The target is an ABC-type polar-amino-acid transporter, or possibly one domain of it.

Target sequence: MTNELSPQYANELPMVVAKNVHKSFGHNEVLKGIDMEVPRGSVVSLLGASGSGKSTFLRCINSLEKIDGGRIWIDGELVGYKEKNGKLHDMTEAEITKQRIRTGMVFQQFNLFAHMTVLENIIEAPINVLGRTRKEAITRARELLERVGLASHHGHYPMQLSGGQQQRVAIARALAMDPEIMLFDEPTSALDPELVGEVLDVMRGLADSGMTMIVVTHEIGFAREVCDQVAFLHDGQVVEQGKPVDVIGNPQHERTQSFLSKVL

Starting nanobody, numbered sequentially along the chain: QVKLQESGGGLVQPGESLTLSCAVSVRGFSLHTMGWYRQAPGKQREMVASIDPDGNINYLDSVKGRFTVSRDNTKNTVKLQMNSLKPEDTAIYYCNAYNPLLGPRHQYWGQGTQVTVSS

Here is the predicted structure of the unmutated complex.
């Protein structure tokens, strides 16, 4: 029973399903049973105070943190485990690395290779991981640089770029791997305020183009105006979830109300 | 949620016409290349017609001059006008949405609609 769904039913499956997800670091339980679904082509923001579990949950989706309980699926594939003889076994590091190819992740830190140009940063993984020819990788990279507004910067090194420009290169680099979903972990938090808008504009363009996205952010305006769903996390649990007009505009839970009163 | 819904299929006589329609629910519809594909029993799925965001159109050689694809970005619909139908056109016809900016993994399909041209 491995090949029975029609193409339309594949479209209807959520891109991400998380069921009863737990994560601890030593004795500190950070995720205490997270349930969430992210539909294909939707944009979901995760809101909550520092320590609520937002970034930990995002990193569990990308297998950068191993869950301690529950299950996560991306596009119907179980994250971090494989079934053998009716039992679940941990994936090897090589298998996890292959699985992560399907997700693009953008961090607060830019993580660009300082010794490589912008173009070289974008084409490295498509060539060495996906086996693309240099010509194919360069063609795609130039398209992506045009999209993020950095076409003329292809020959620059990261130290020649503002933080906002470096983050837009990081977005282009992630997109060059043709991911099914983009995960953003506080992508603007380290930027000077005047640079935040240019990064959010690129993210808005991706959302408008139909990219499935999960965004950990403190930018309530982005969550309100761009996202299809907002999930508010507190103390390792989702306490409120729904459309931005409901969760941000008419919060029902005291913790959501308290958080929003401090940031609005 | 992405959803593509075809309609307009049916049973017709050779030489008759049908209009297929696809209602599409996807963010950024105007940025997608829309396509019609078909699959006859025992054959591979093949592209019949496509229309990209800039309005460039491609047709399968065997349907050129008989089929016309169009799109309406305000209603998020794609249509395939099929004239001078032949028994060889009998197949399930699928609507497809593909966003080239996002890459090959961002492809979506409809459930399909049956077109049967009696022999």
């Amino acid at each position: 029973m491995t090949n029975e769904l029609s193409p339309q039913y594949a479209n209807e499956l959520p891109m991400v399903v998380a069921k009863n997800v737990h994560k601890s670091f030593g004795h500190n339980e950070v995720l205490k049973g997270i349930d969430m679904e992210v539909p294909r082509g939707s944009v979901v923001s995760l809101l909550g105070a520092s320590g609520s579990g937002k970034s930990t949950f995002l990193r569990c989706i990308n297998s950068l943190e191993k869950i301690d309980g529950g299950r996560i699926w991306i596009d119907g594939e179980l994250v971090g485990y494989k079934e053998k003889n009716g039992k679940l076994h941990d994936m090897t590091e090589a298998e996890i690395t292959k699985q992560r190819i399907r997700t693009g992740m953008v961090f607060q830190q830019f993580n660009l290779f300082a010794h490589m140009t912008v173009l070289e940063n974008i084409i490295e993984a498509p060539i060495n991981v996906l086996g693309r020819t240099r010509k194919e990788a360069i063609t795609r990279a130039r398209e992506l640089l045009e999209r993020v507004g950095l076409a003329s910067h292809h020959g620059h090194y990261p130290m020649q770029l503002s933080g906002g420009q470096q983050q837009r290169v990081a977005i282009a680099r992630a997109l060059a791997m043709d991911p099914e979903i983009m995960l953003f972990d506080e992508p603007t938090s380290a930027l000077d305020p005047e640079l935040v808008g240019e990064v959010l504009d690129v993210m808005r363009g991706l959302a408008d183009s139909g990219m499935t996205m999960i965004v950990v952010t403190h930018e309530i305006g982005f969550a309100r105006e761009v996202c299809d769903q907002v999930a508010f996390l507190h103390d390792g649990q989702v306490v409120e979830q729904g459309k931005p007009v409901d969760v941000i505009g008419n919060p029902q839970h005291e913790r959501t109300q308290s958080f929003l009163s401090k940031v609005l | 949620q992405v959803k593509l819904q075809e309609s307009g299929g049916g049973l017709v006589q050779p030489g008759e016409s049908l209009t297929l329609s696809c209602a599409v629910s996807v963010r950024g519809f105007s940025l997608h290349t829309m396509g019609w594909y078909r699959q006859a029993p025992g054959k591979q799925r093949e592209m019949v017609a496509s229309i990209d965001p800039d309005g460039n159109i491609n047709y399968l050689d065997s349907v050129k001059g008989r089929f016309t694809v169009s799109r309406d970005n305000t209603k998020n619909t794609v249509k395939l006008q099929m004239n001078s139908l032949k028994p060889e056109d009998t197949a399930i016809y699928y609507c497809n949405a593909y966003n080239p900016l996002l890459g090959p993994r961002h492809q979506y399909w409809g459930q399909g609609t049956q077109v049967t041209v009696s022999s």

All structures and changes in binding described here are computed predictions, not laboratory measurements.

The first step combines N99S and Y108F in the binder's CDR3, and prediction places the pair above the starting design. N99 hydrogen-bonds to the backbone of target S209, whereas the shorter serine rests against that residue, and binder H32 now supplies a hydrogen bond there. Without its hydroxyl, the ring at 108 leaves target N11 and lies against R40, G41 and G210, where glycines expose backbone that may suit a plain aromatic face. Binder G28, L31 and P104 lose contacts. Neither substitution can be credited alone, and both enter the baseline, the best design so far.

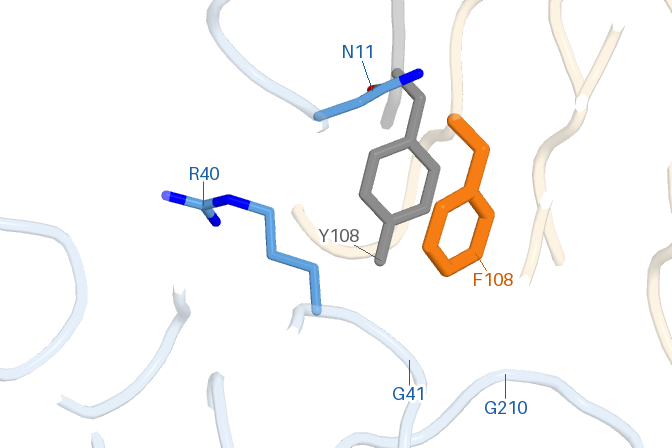
Y108F beside target N11, R40, G41 and G210, with the old side chain in gray, the new one in orange and target residues in blue. Each close-up shows one of several predicted models, with close polar atoms joined by dashes; some don't hold up in repeat predictions, and the text doesn't count them.

With P100W, also in CDR3, predicted binding deteriorates sharply. P100 makes no steady contact with the target, yet the tryptophan variant cannot be placed with confidence. Proline may hold the loop in a useful shape, or the indole may be too large to accommodate. The baseline is kept.

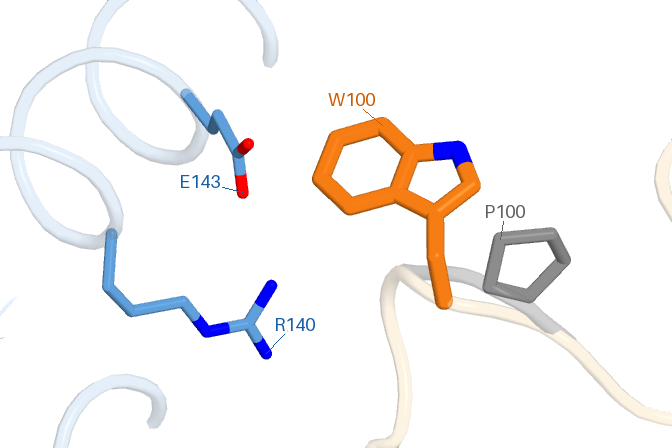
P100W with target R140 and E143.

In the variant carrying L31Y in CDR1 and P100G, the modelled interaction is greatly weakened. L31 only grazes target D208 and S209 in the baseline, and the variant has no reliable pose. A second loss on replacing P100, now with the smallest residue, fits a role in loop shape, although the tyrosine could also be responsible. Neither is retained.

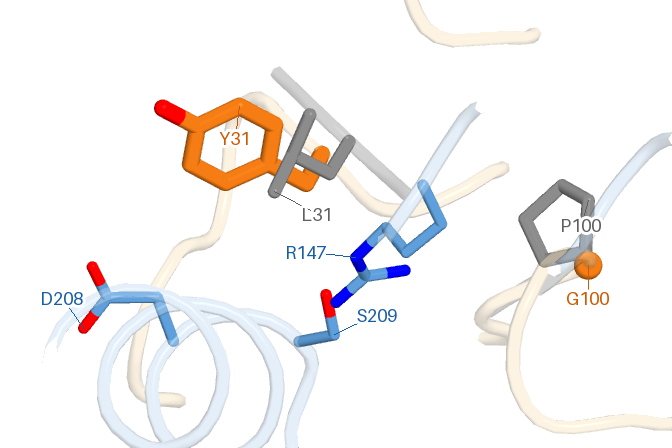
L31Y and P100G with target R147, D208 and S209.

Prediction places the CDR3 combination L101R, R105K and F108G far below the baseline, and it is dropped. No dependable pose emerges, so only the old contacts offer clues. L101 lies against target R147 and hydrogen-bonds through its backbone to R140, so an arginine here would face two positive residues. Glycine removes the ring that covers target R40, G41 and G210. The share of R105K cannot be separated.

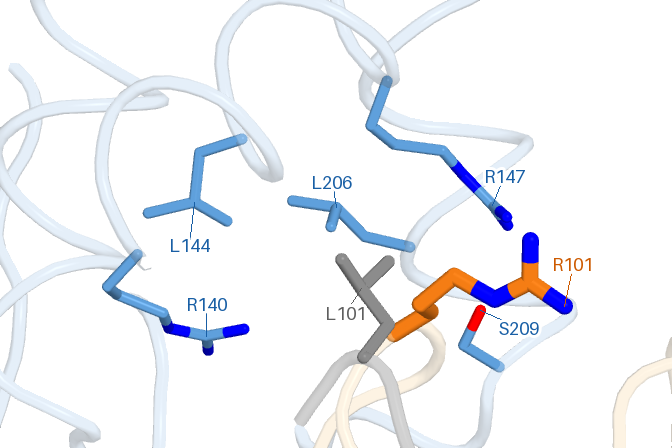
L101R laid onto the earlier design's pose, with target R140, L144, R147, L206 and S209.

After L31M and H32N in CDR1, together with the reversion S99N, computed binding falls steeply. All three positions border target S209 in the baseline: L31 brushes it, S99 sits against it and H32 hydrogen-bonds to its backbone. Changing them together may disrupt the fit around this helix end, but the variant's placement is too uncertain to show how. The baseline stands.

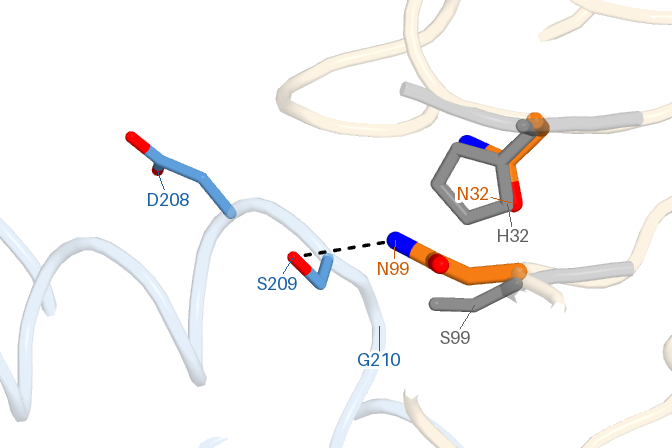
H32N and S99N with target D208, S209 and G210.

In the variant with R105K alone, the predicted interaction is strengthened. R105 formed a salt bridge with target E180 in the starting design, but in the baseline it is left near the like charge of target R102. Lysine avoids that approach and lightly touches target D178, while binder L102 loses contact with target G210. Relief of repulsion is a plausible reason for the gain, which also suggests that lysine was not the main problem in the fourth step. K105 is carried forward.

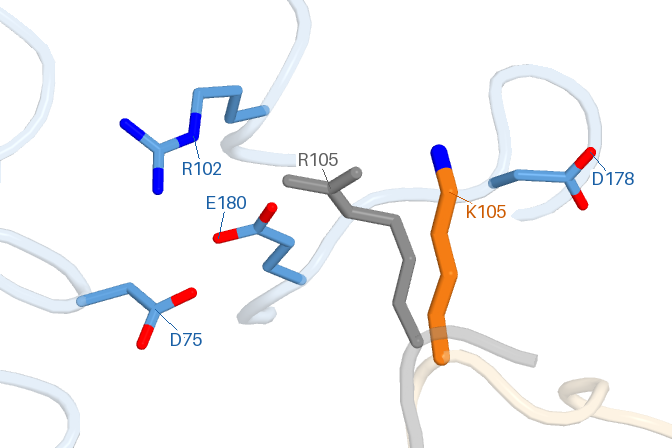
R105K with target D75, R102, D178 and E180.

Modelling places G28M, in CDR1, level with the baseline. Methionine lies against target D208, which glycine hardly reaches, but binder H32 loses its hydrogen bond to target S209 and binder F108 its contact with target G210. The position evidently has room for a side chain, though gains and losses may cancel here. Glycine stays.

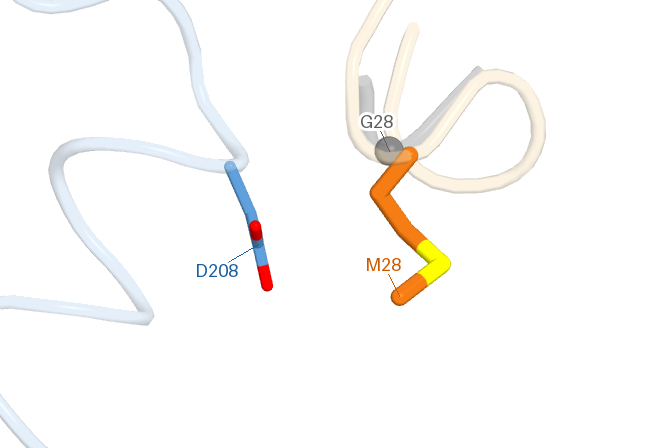
G28M with target D208.

Predicted binding after the reversion F108Y deteriorates. Phenylalanine covers target R40, G41 and G210, whereas tyrosine only skims N11 and G210, and the pose shifts. Binder G28, P100 and L101 gain contacts with target D208, R140 and L206 respectively, but framework residues R45 and Y94 come away from target P7. Since only a hydroxyl is added, that group appears to prevent the ring from seating. F108 is kept.

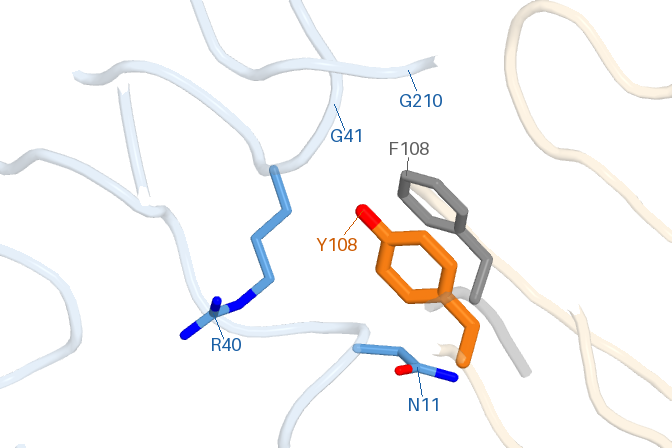
F108Y with target N11, R40, G41 and G210.

In the variant combining S99G and L101F, the computed interaction is much weaker, and no pose is trustworthy. Glycine removes the side chain that meets target S209 and may loosen CDR3, while phenylalanine brings a rigid ring to the spot where leucine meets target R147. Either could account for the loss, and both are set aside.

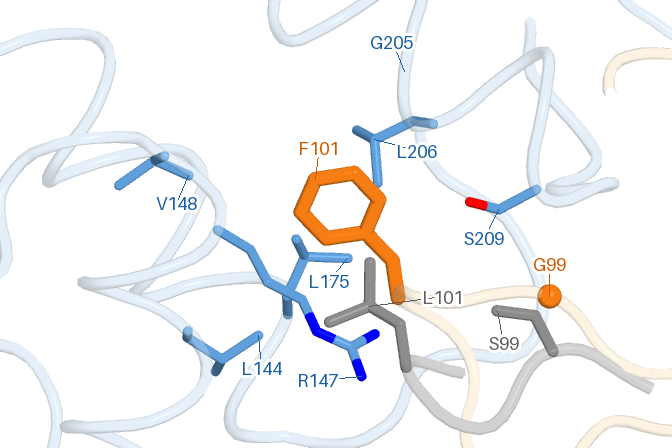
L101F and S99G with target L144, R147, V148, L175, G205, L206 and S209.

Prediction places L101V below the baseline. Valine keeps both the backbone hydrogen bond to target R140 and the contact with R147, so the contacts do not explain the decline. A shorter side chain, branched close to the backbone, may fit this helix face less snugly. Leucine remains.

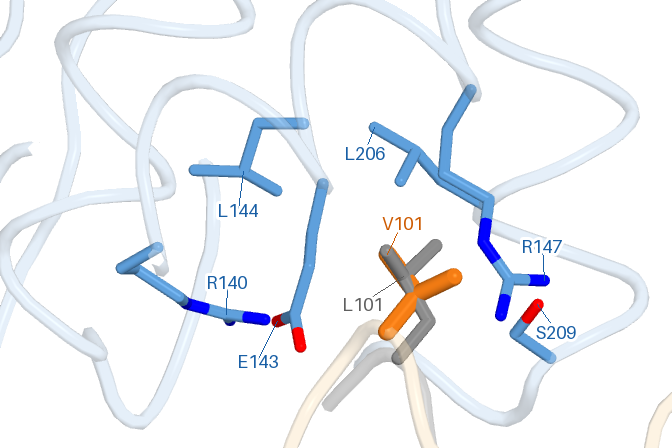
L101V with target R140, E143, L144, R147, L206 and S209.

After G28N in CDR1 and Q107S in CDR3, modelled binding improves. Asparagine settles against target D208, while serine, like the glutamine before it, only brushes target N11. Binder L102 regains target G210, and binder H32 loses its hydrogen bond to target S209. A polar neighbour may suit the aspartate better than methionine did, but the serine could contribute indirectly. Both join the baseline.

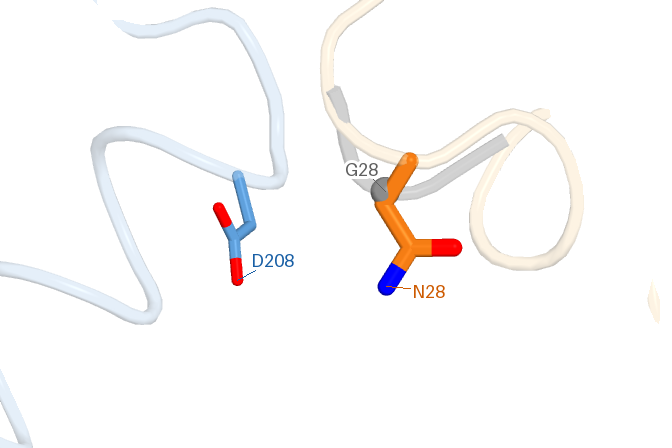
G28N with target D208.

In the variant pairing S99L with F108Y, the predicted interaction is severely weakened, with no credible pose. Leucine may crowd the place where serine meets target S209. Tyrosine, already unfavorable alone, replaces a ring that now touches target N11 as well as R40, G41 and G210. The baseline is unchanged.

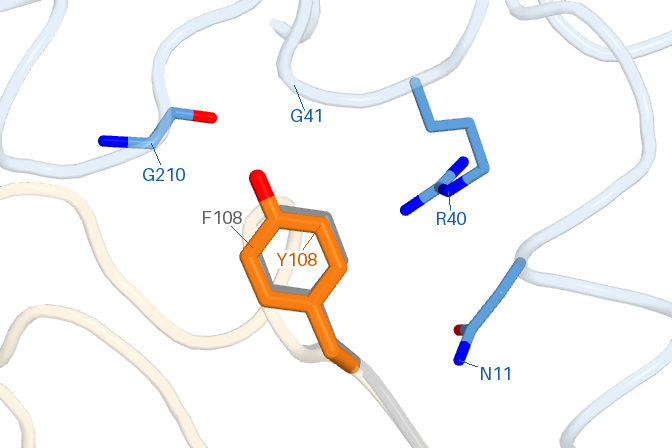
F108Y laid onto the earlier design's pose, with target N11, R40, G41 and G210.

Modelling places N28Y with H106R, in CDR1 and CDR3, far below the baseline. Locally both look attractive: tyrosine adds a hydrogen bond to target D208, and arginine keeps the histidine's bond to the backbone of target P179, trading close contact with E180 and M211 for a salt bridge to E180. The pose shifts, however. Binder Y98 gains a hydrogen bond to target E143, and binder D54 pairs with target R147 but nears the like charge of E146. Binder R27 loses its contacts with target A207, D208 and V226, which may outweigh the new bonds. The pair is discarded.

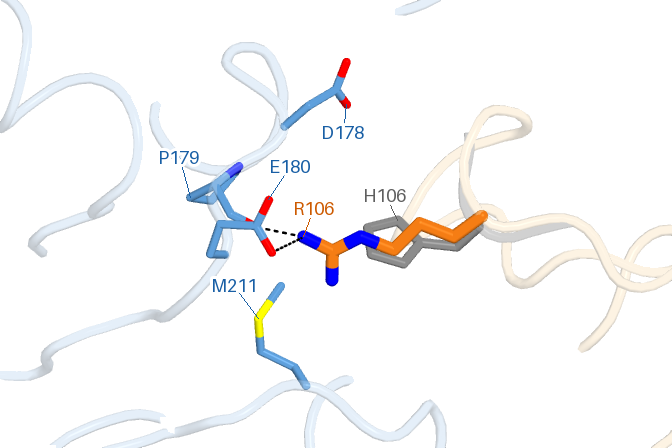
H106R, with the old binder laid onto the new pose, beside target D178, P179, E180 and M211.

Computed binding after R27N in CDR1, L101Y and F108Y deteriorates greatly. R27 lies along target A207 and D208, hydrogen-bonds to the backbone of V226 and forms a salt bridge with D228. The short, neutral asparagine keeps none of this. In a different pose, Y101 touches target R147, G205, L206 and S209 but lacks the bond to R140, and Y108 has no steady contact. Losing the hold at both 27 and 108 probably costs more than Y101 can recover, and none of the three is kept.

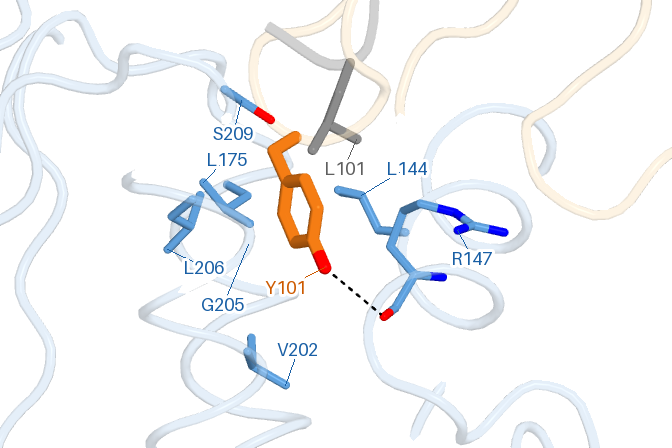
L101Y with target L144, R147, L175, V202, G205, L206 and S209.

In the variant with R27F and L101F, the modelled interaction is again much weaker. F101 keeps the bond to target R140 and extends its contacts beyond R147 to E143, L144 and L206. F27 still rests on target A207 and D208 but can form neither the hydrogen bond nor the salt bridge, and binder L31 leaves D208. Added nonpolar contact seems a poor exchange for the arginine's polar bonds, although F101 may itself be unfavorable. The baseline holds.

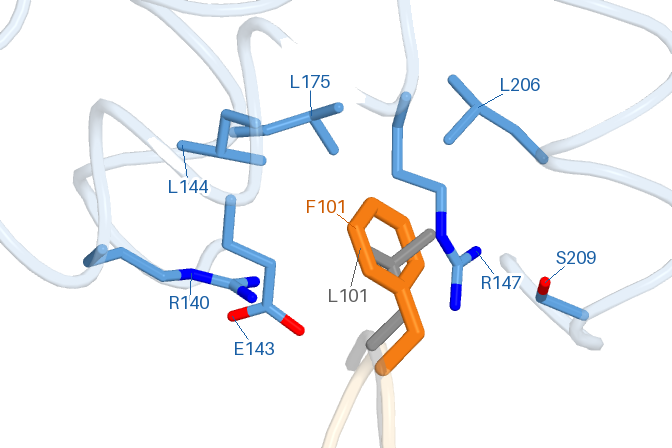
L101F with target R140, E143, L144, R147, L175, L206 and S209.

Prediction places R27W with L102W far below the baseline, and leaves the pose unresolved. Tryptophan at 27 gives up the charge that pairs with target D228. In CDR3, L102 fits against target S209, G210 and M211, where an indole may be too bulky. Neither substitution is adopted.

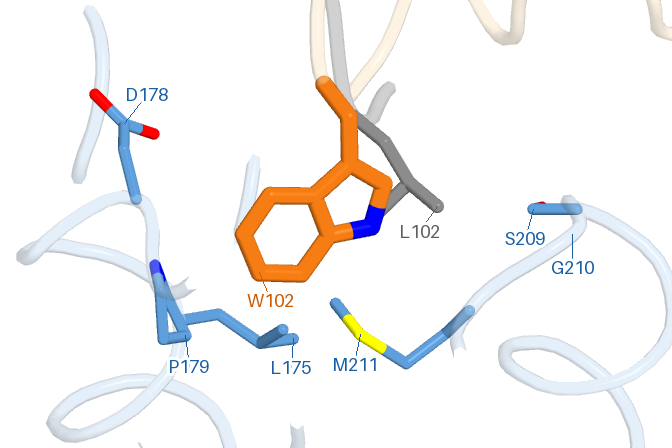
L102W laid onto the earlier design's pose, with target L175, D178, P179, S209, G210 and M211.

After N28K, H32Y and M34L, all in CDR1, predicted binding improves. H32 merely rests against target S209, whereas tyrosine keeps that contact and hydrogen-bonds to the backbone of D208, S209 and G210. Helix ends expose backbone groups that a hydroxyl can satisfy, making this a plausible source of the gain, though it is not isolated. K28 stays against target D208, with a complementary charge but no modelled salt bridge, and neither residue at 34 steadily touches the target. All three are carried forward.

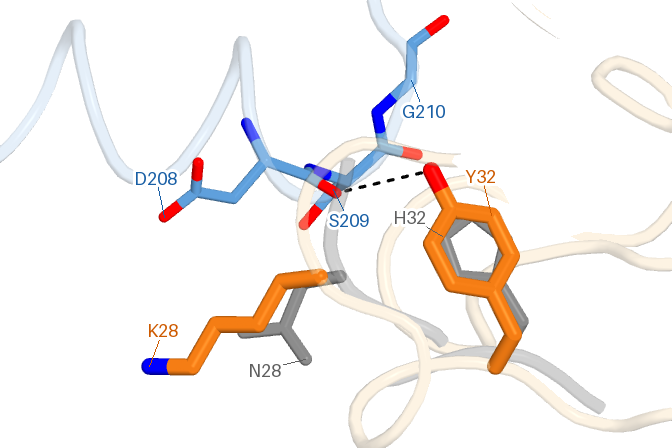
H32Y and N28K with target D208, S209 and G210.

This design is the best overall, with a confidently modelled interface and predicted binding far above that of the start. It carries G28K, H32Y, M34L, N99S, R105K, Q107S and Y108F.

Final sequence: QVKLQESGGGLVQPGESLTLSCAVSVRKFSLYTLGWYRQAPGKQREMVASIDPDGNINYLDSVKGRFTVSRDNTKNTVKLQMNSLKPEDTAIYYCNAYSPLLGPKHSFWGQGTQVTVSS

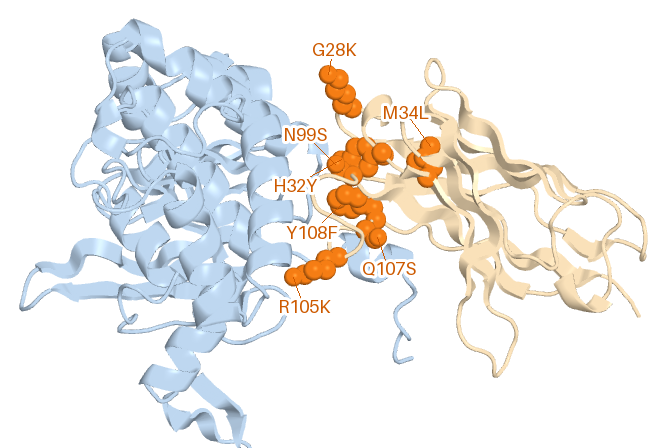
The whole final complex, with the target in pale blue, the binder in pale orange and side chains that differ from the start as orange spheres.

The predictions favor a binder that surrounds the target's helix end and adjoining loop, from A207 to M211. In CDR1, they favor arginine at 27 to reach target V226 and D228, a polar residue such as lysine or asparagine at 28 beside target D208, and tyrosine at 32 to bond with the exposed backbone. In CDR3, they favor a small serine at 99, proline at 100, and leucines at 101 and 102 against target R147 and M211 respectively. Lysine at 105 and histidine at 106 bond to the backbone of target D178 and P179, and phenylalanine at 108 covers target G41 and G210. Framework residues R45, Y94, W109 and Q111 complete the interface at target P7, Q8 and N11.

The clearest substitutions to avoid, each tested alone, are tryptophan at 100, valine at 101 and tyrosine at 108, and arginine at 105 is also less favored than lysine. Replacing R27 or enlarging 101, 102 or 106 is disfavored too, though only on the evidence of combined substitutions. Extra contacts tend not to improve predicted binding when they come with a displaced pose or the loss of R27's polar bonds.